Substitutions in a minibinder for a Citrobacter PapB/FocB family regulator

The target is a PapB/FocB family fimbrial expression transcriptional regulator from Citrobacter.

Target sequence: MNKSCTALIIKLYPGKVPEQYFRKLTDISSIRSGKVIKALHDHFVRGKTRTSVCNEYSVCQGYLSVKIRELHSLNCKVNELVGELRELSDIQ

Starting binder sequence: DYSREEVIDGYIVSAFIDDDRPDDPRAHLDIWEEDGDYEYPLIEFTGSLDELSDEELVEKVRELLLENGVSEELINKFIELFKEVLRLQ

A model of the two together, with the target as the first chain:
Amino acid sequence: MNKSCTALIIKLYPGKVPEQYFRKLTDISSIRSGKVIKALHDHFVRGKTRTSVCNEYSVCQGYLSVKIRELHSLNCKVNELVGELRELSDIQ
Amino acid sequence: DYSREEVIDGYIVSAFIDDDRPDDPRAHLDIWEEDGDYEYPLIEFTGSLDELSDEELVEKVRELLLENGVSEELINKFIELFKEVLRLQ
């Protein structure tokens, strides 16, 4: 029960996150700030560094880092839920 | 959005209000190594703005910093930044 994040199907690597996956993930998140969402997009989808996106969108590094961790945690929960749904579907 | 970030004695100190969830607005203080860990801060505080007064938030930050071995001189500097953010709201 204490290793849930180590079984990820998809990890959020900078520059490697598909556009539509990022959009869906942020849509179900609590993140509301447009400039923070743009910064996260450029980081995860386009591969820009944390420093670059903070400077471009005037987002403080601590705030961005909290939101990056929130997306990682949410992504972990999504991967776990998908796994549970697949197992339930297989039992039917 | 109310935030301040400074480098103090080689630490990145981030203070901010996160009100993305309007039913649970929170105050934050995070201490990072300037060249260090990019996933997690060295010290992380969060507290509910609906449940705690500014004075209670400051007291809890001070307790956390003391528990983590931060010197009183640095604690005072970190808390002044935190108070500045609390006054902006």

All structures and binding outcomes here are computed predictions, and none has been measured.

Is predicted binding preserved, improved, or reduced following I31V? Preserved. The starting binder has no reliably modelled position on the target, so the contacts of its third-strand Ile31 are unknown. The smaller valine finds no lasting contact, and the starting design remains the parent sequence.

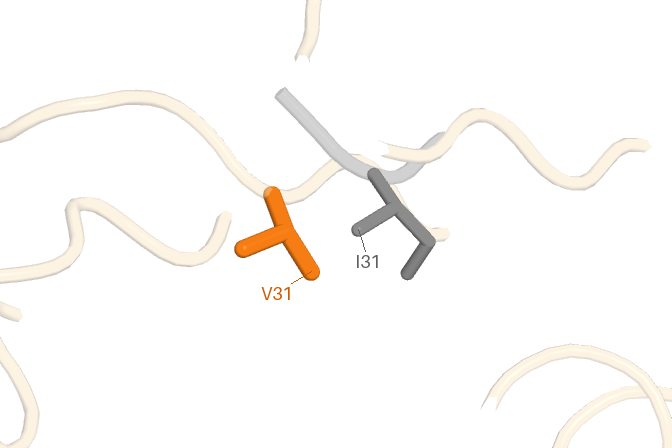
The I31V site, with no target residue near enough to draw; close-ups show the old side chain in gray, the new in orange and target residues in blue. The close-ups each come from a single predicted structure, whose polar contacts are dashed; some don't hold up in repeat predictions, and the text doesn't count them.

Does D20W compromise predicted binding relative to the parent sequence? Yes, it does. A small, acidic loop residue becomes a bulky aromatic one, but neither version settles convincingly on the target, so contacts cannot explain the decline. The binder keeps Asp20.

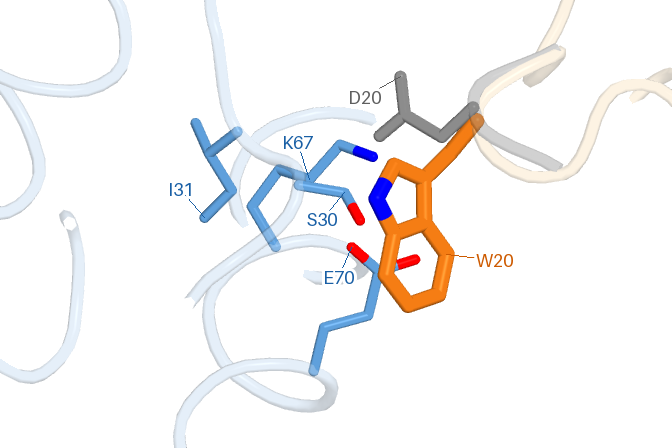
D20W, with the old binder overlaid on the new pose, near target Ser30, Ile31, Lys67 and Glu70.

Does H28Y bring about stronger predicted binding than that of the parent sequence? Yes, stronger binding is expected. With histidine at this third-strand position, the binder's placement is uncertain; with tyrosine, the side chain rests against target Val66. A larger, more hydrophobic ring plausibly suits that nonpolar surface. This candidate becomes the parent sequence.

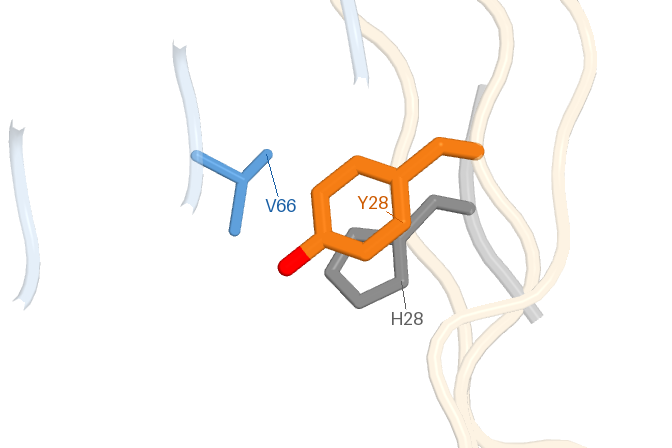
H28Y beside target Val66.

Is modelled binding preserved, improved, or reduced following W32F? Improved. Both tryptophan and phenylalanine, on the binder's third strand, lie against target Gln61, Gly62 and Ser65. New contacts appear elsewhere, between binder Asp20 and target Ile31 and between binder Tyr38 and target Gln61. The smaller ring may cover the same patch while letting the binder sit closer. W32F is carried forward alongside H28Y.

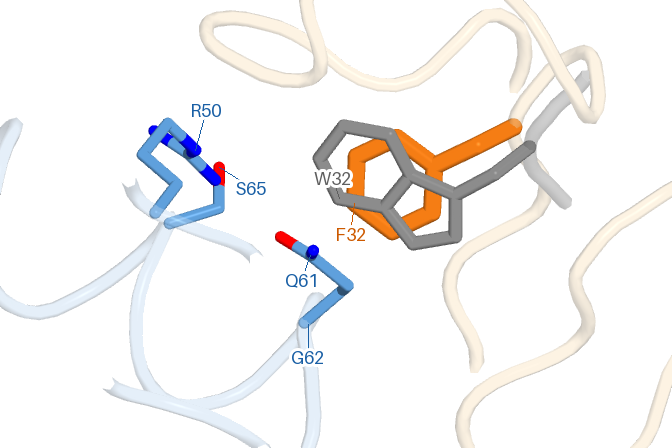
W32F with target Arg50, Gln61, Gly62 and Ser65.

Is L49F expected to compromise binding? No, this candidate matches the parent sequence. Neither leucine nor phenylalanine at this binder loop position stays in touch with the target, so the added hydrophobic surface apparently has nothing to engage. Leu49 stays.

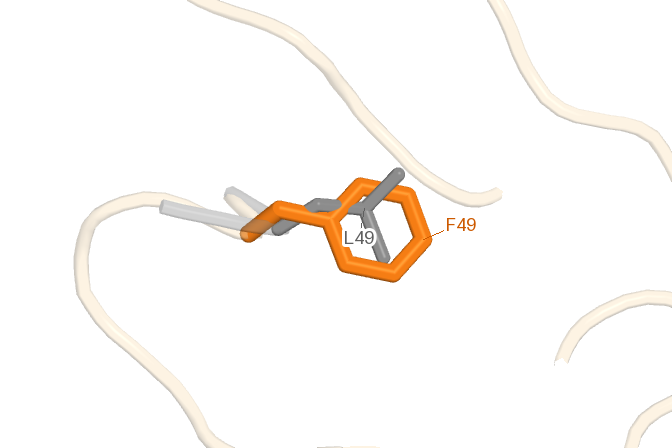
L49F, with no target residue close enough to show.

Does R21Y strengthen predicted binding? No, it comes out about level with the parent sequence. The binder's loop residue Arg21 touches and hydrogen-bonds to target Ser30, and forms a salt bridge with target Glu70. Tyrosine keeps the Ser30 interactions and leans against Glu70 without the charge pairing. The salt bridge therefore seems replaceable by ring contact, but the substitution is not adopted.

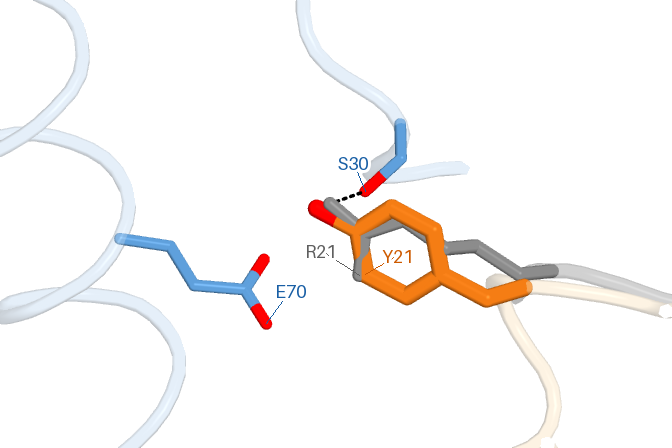
R21Y with target Ser30 and Glu70.

Is computed binding preserved, improved, or reduced following E5R? Greatly reduced. On the binder's first strand, Glu5 fits against target Cys60 and Gln61 and hydrogen-bonds to the Gln61 backbone. Arginine still touches and hydrogen-bonds to Gln61, but gives up the backbone bond and Cys60. Binder Asp20 gains a hydrogen bond to target Tyr63, while the contacts that arrived with W32F disappear.

A carboxylate can accept a hydrogen bond from a backbone NH, which arginine's side chain cannot do, and this may be the critical difference. Glu5 is retained.

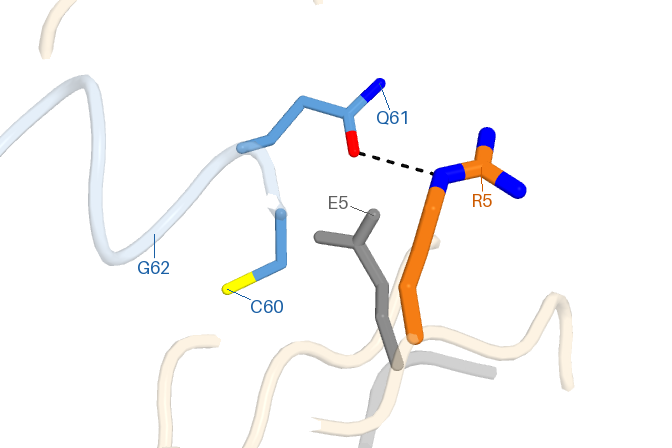
E5R with target Cys60, Gln61 and Gly62.

Does Y28F compromise modelled binding? No, it performs much like the parent sequence. Phenylalanine meets target Val66 just as tyrosine does, which suggests that the ring does the work and the hydroxyl adds little. The binder continues with Tyr28.

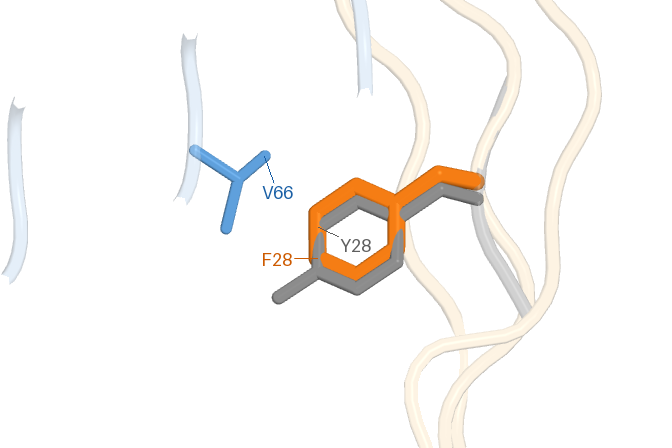
Y28F next to target Val66.

Is D30V predicted to bind more strongly than the parent sequence? Yes, binding is expected to strengthen. Both aspartate and valine, on the binder's third strand, sit against target Gly62. Glycine leaves the target helix's backbone exposed, and covering it with valine probably avoids the cost of shielding a charge from water. Valine also favors strands.

The surrounding contacts shift as well. Binder Ser14 now meets target Cys60, and binder Asp20 hydrogen-bonds to the backbone of target Arg32. In exchange, the backbone of binder Glu39 loses its hydrogen bond to target Ser65, and binder Tyr40 leaves target Arg69. The parent sequence is now H28Y/D30V/W32F.

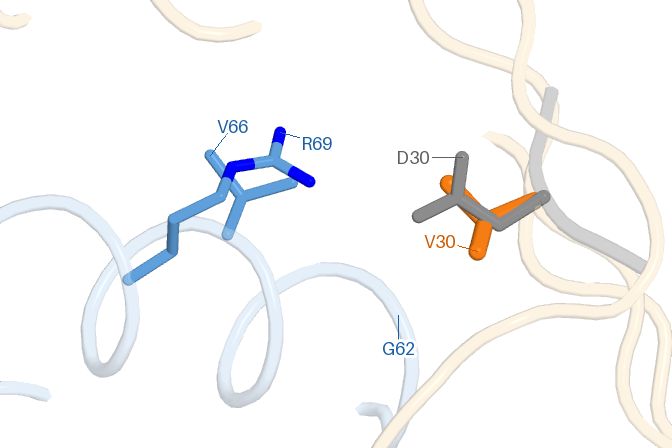
D30V with target Gly62, Val66 and Arg69.

Is predicted binding preserved, improved, or reduced following F32S? Reduced. Binder Phe32 spans target Gln61, Gly62 and Ser65, whereas serine makes no steady contact, and binder Ser14 also parts from target Cys60. Taken with the tryptophan result, this suggests a site that needs a ring's coverage but prefers a compact one. Phe32 remains.

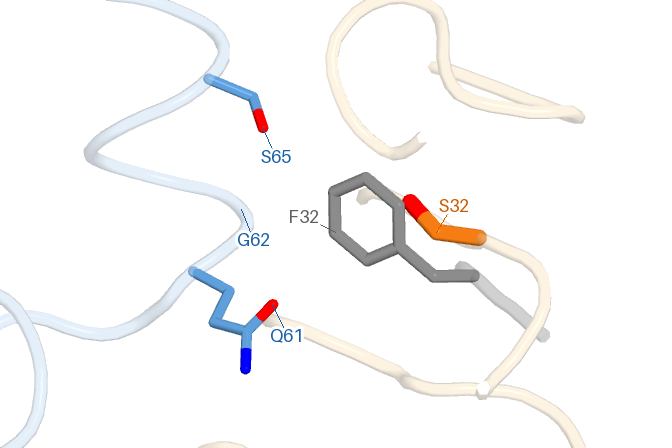
F32S with target Gln61, Gly62 and Ser65.

Does L74D compromise computed binding? No, it matches the parent sequence. This position in the binder's second helix has no persistent target contact as leucine or aspartate, which probably explains why such a sharp chemical change passes unnoticed. The substitution is set aside.

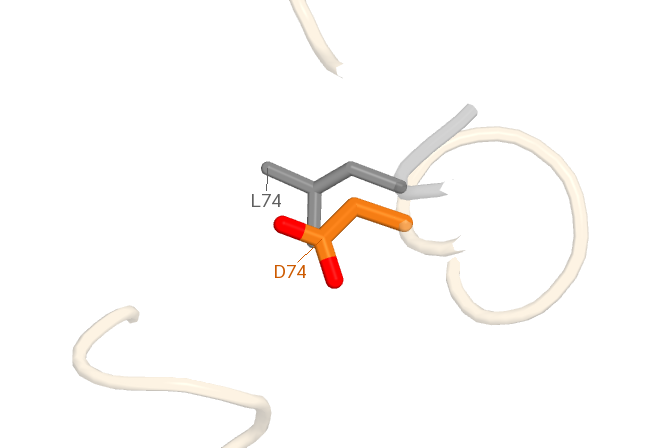
L74D, without any target residue in drawing range.

Does D1G bring about stronger modelled binding? No, the result is about the same. Asp1, at the binder's N-terminus, has no regular contact, and glycine only grazes target Tyr63. The hydrogen bond from binder Asp20 to the target Arg32 backbone disappears at no evident cost. The parent sequence is unchanged.

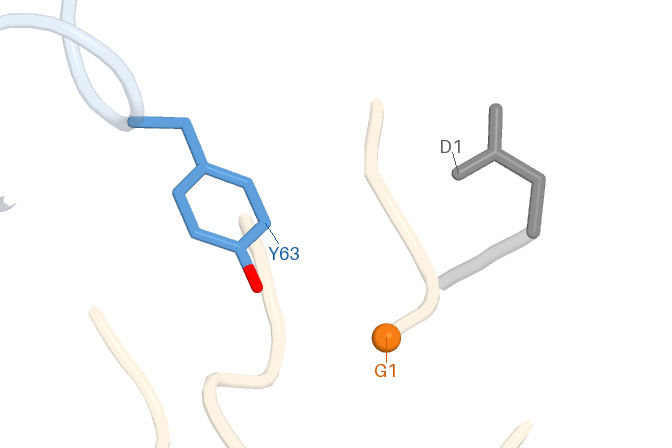
D1G near target Tyr63, with the old binder superimposed on the new pose.

Is binding expected to be preserved, improved, or reduced following Y38K? Sharply reduced. Tyr38, in a binder loop, lies against target Gln61 and hydrogen-bonds through its own backbone to target Arg50. Lysine holds neither contact. Binder Ser14 also loses target Cys60, and binder Asp20 loses target Ile31 and Arg32.

New interactions fail to compensate: binder Glu39 forms a salt bridge with target Arg50 and a hydrogen bond to Ser65, and binder Glu5 bonds to the target Gly62 backbone. Since lysine has the same backbone atoms as tyrosine, the ring probably helps hold the loop in position; a positive charge near Arg50 may also be unwelcome. Tyr38 is kept.

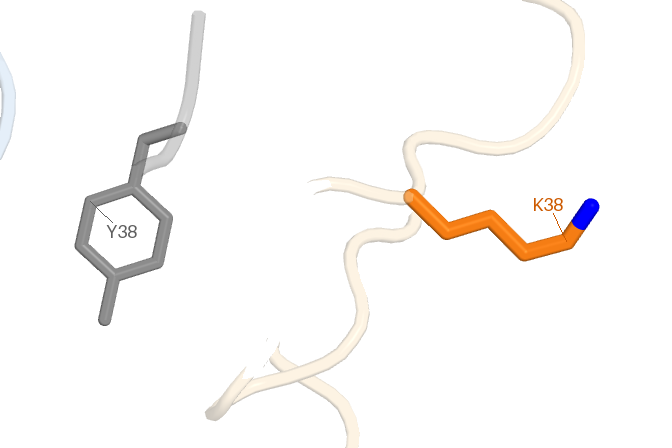
Y38K, with the old binder overlaid on the new pose and no target residue near enough to draw.

Does E5I compromise predicted binding? Yes, severely. Isoleucine keeps the contact with target Cys60 but loses Gln61, including the backbone hydrogen bond that binder Glu5 makes. Binder Glu39 comes to touch target Arg50, while the Ser14 and Asp20 contacts gained with D30V vanish. Arginine and isoleucine differ widely, yet both lack that bond to the Gln61 backbone, which supports the inference that position 5 needs an acceptor. Glu5 stays in the parent sequence.

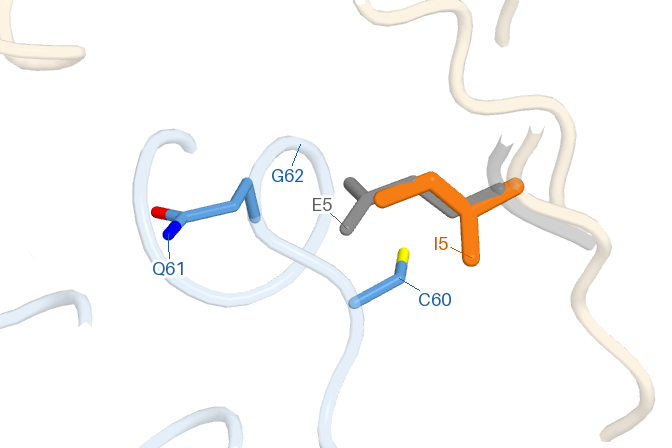
E5I with target Cys60, Gln61 and Gly62.

Does S3L bring about stronger computed binding? No, binding is predicted to weaken. Ser3, on the binder's first strand, just brushes target Cys60. Leucine makes fuller contact there, but binder Ser14 loses its own contact with Cys60. The larger side chain may crowd this edge of the interface, though the contacts leave the cause uncertain. The candidate is dropped.

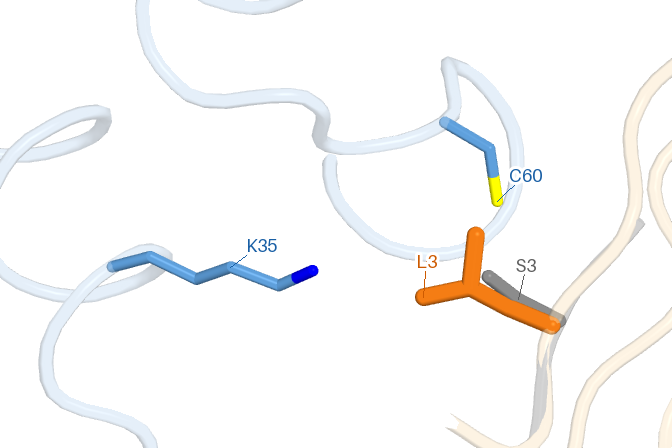
S3L with target Lys35 and Cys60.

Is modelled binding preserved, improved, or reduced following K60R? Preserved. The substitution keeps a positive charge in the binder's first helix, where neither residue engages the target steadily. Binder Ser14 again leaves target Cys60, so that loss alone is unlikely to explain the weaker candidates. The binder retains Lys60.

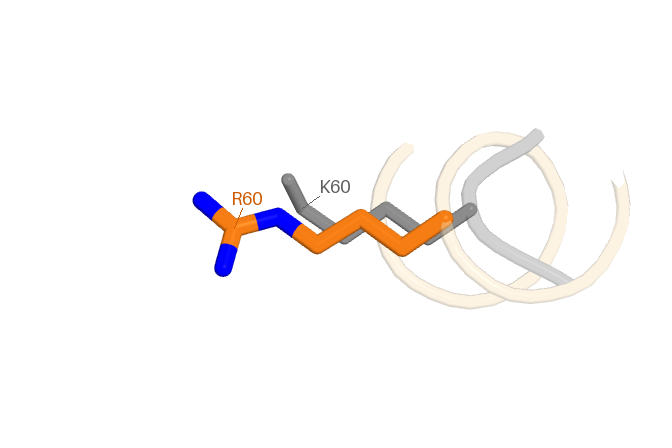
K60R, with no target residue close enough to appear.

Is F16Y predicted to compromise binding? Yes, by a wide margin. Phe16, on the binder's second strand, nestles against target Gly62, Tyr63 and Val66, and tyrosine touches the same residues. Binder Ser14 loses target Cys60 and binder Asp20 loses its bond to target Arg32, but each loss is tolerated in another candidate, so the contacts do not account for the size of the drop. Perhaps the added hydroxyl lacks room or a hydrogen-bonding partner in a snug site. Phe16 is retained.

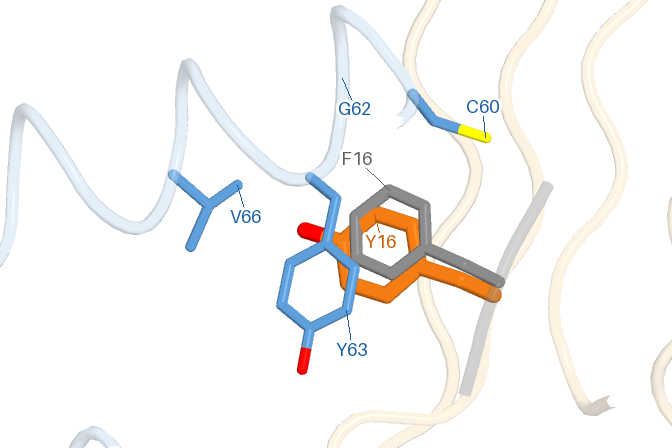
F16Y with target Cys60, Gly62, Tyr63 and Val66.

The best design overall is H28Y/D30V/W32F, with a confidently modelled interface and far better predicted binding than the starting design.

Final binder sequence: DYSREEVIDGYIVSAFIDDDRPDDPRAYLVIFEEDGDYEYPLIEFTGSLDELSDEELVEKVRELLLENGVSEELINKFIELFKEVLRLQ

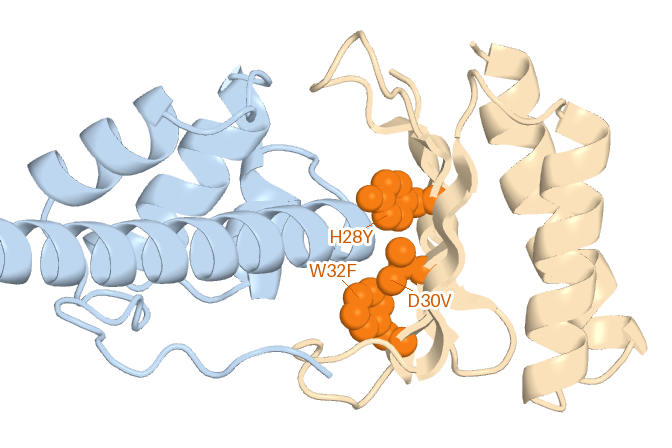
The whole final complex, with the target in pale blue, the binder in pale orange and the side chains changed by H28Y/D30V/W32F as orange spheres.

What does this target want from a binder? The predictions favor a strand surface that covers the target helix from Gln61 to Val66 with well-fitted, largely nonpolar side chains. On the binder, that means phenylalanine at 16 against target Gly62, Tyr63 and Val66; tyrosine or phenylalanine at 28 against Val66; valine at 30 over Gly62; and phenylalanine at 32 across Gln61, Gly62 and Ser65. They also favor keeping binder Glu5 for its hydrogen bond to the target Gln61 backbone, and binder Tyr38 beside target Gln61 and Arg50.

Polar contacts surround this core in the model. Binder Ser14 hydrogen-bonds to the target Gly62 backbone, and salt bridges join binder Asp18 and Asp20 to target Lys67, binder Arg21 to target Glu70, and binder Glu44 to target Arg69. Their value is less certain: tyrosine can replace Arg21, Asp18 also lies near the like charge of target Glu70, and Ser14, Asp18 and Glu44 are never varied.

The predictions disfavor arginine or isoleucine at binder position 5, tyrosine at 16 and lysine at 38 most strongly. They also weigh against leucine at 3, tryptophan at 20, histidine at 28, aspartate at 30, and either tryptophan or serine at 32. The substitutions tried at positions with little or no target contact, namely 1, 31, 49, 60 and 74, leave predicted binding about where it is.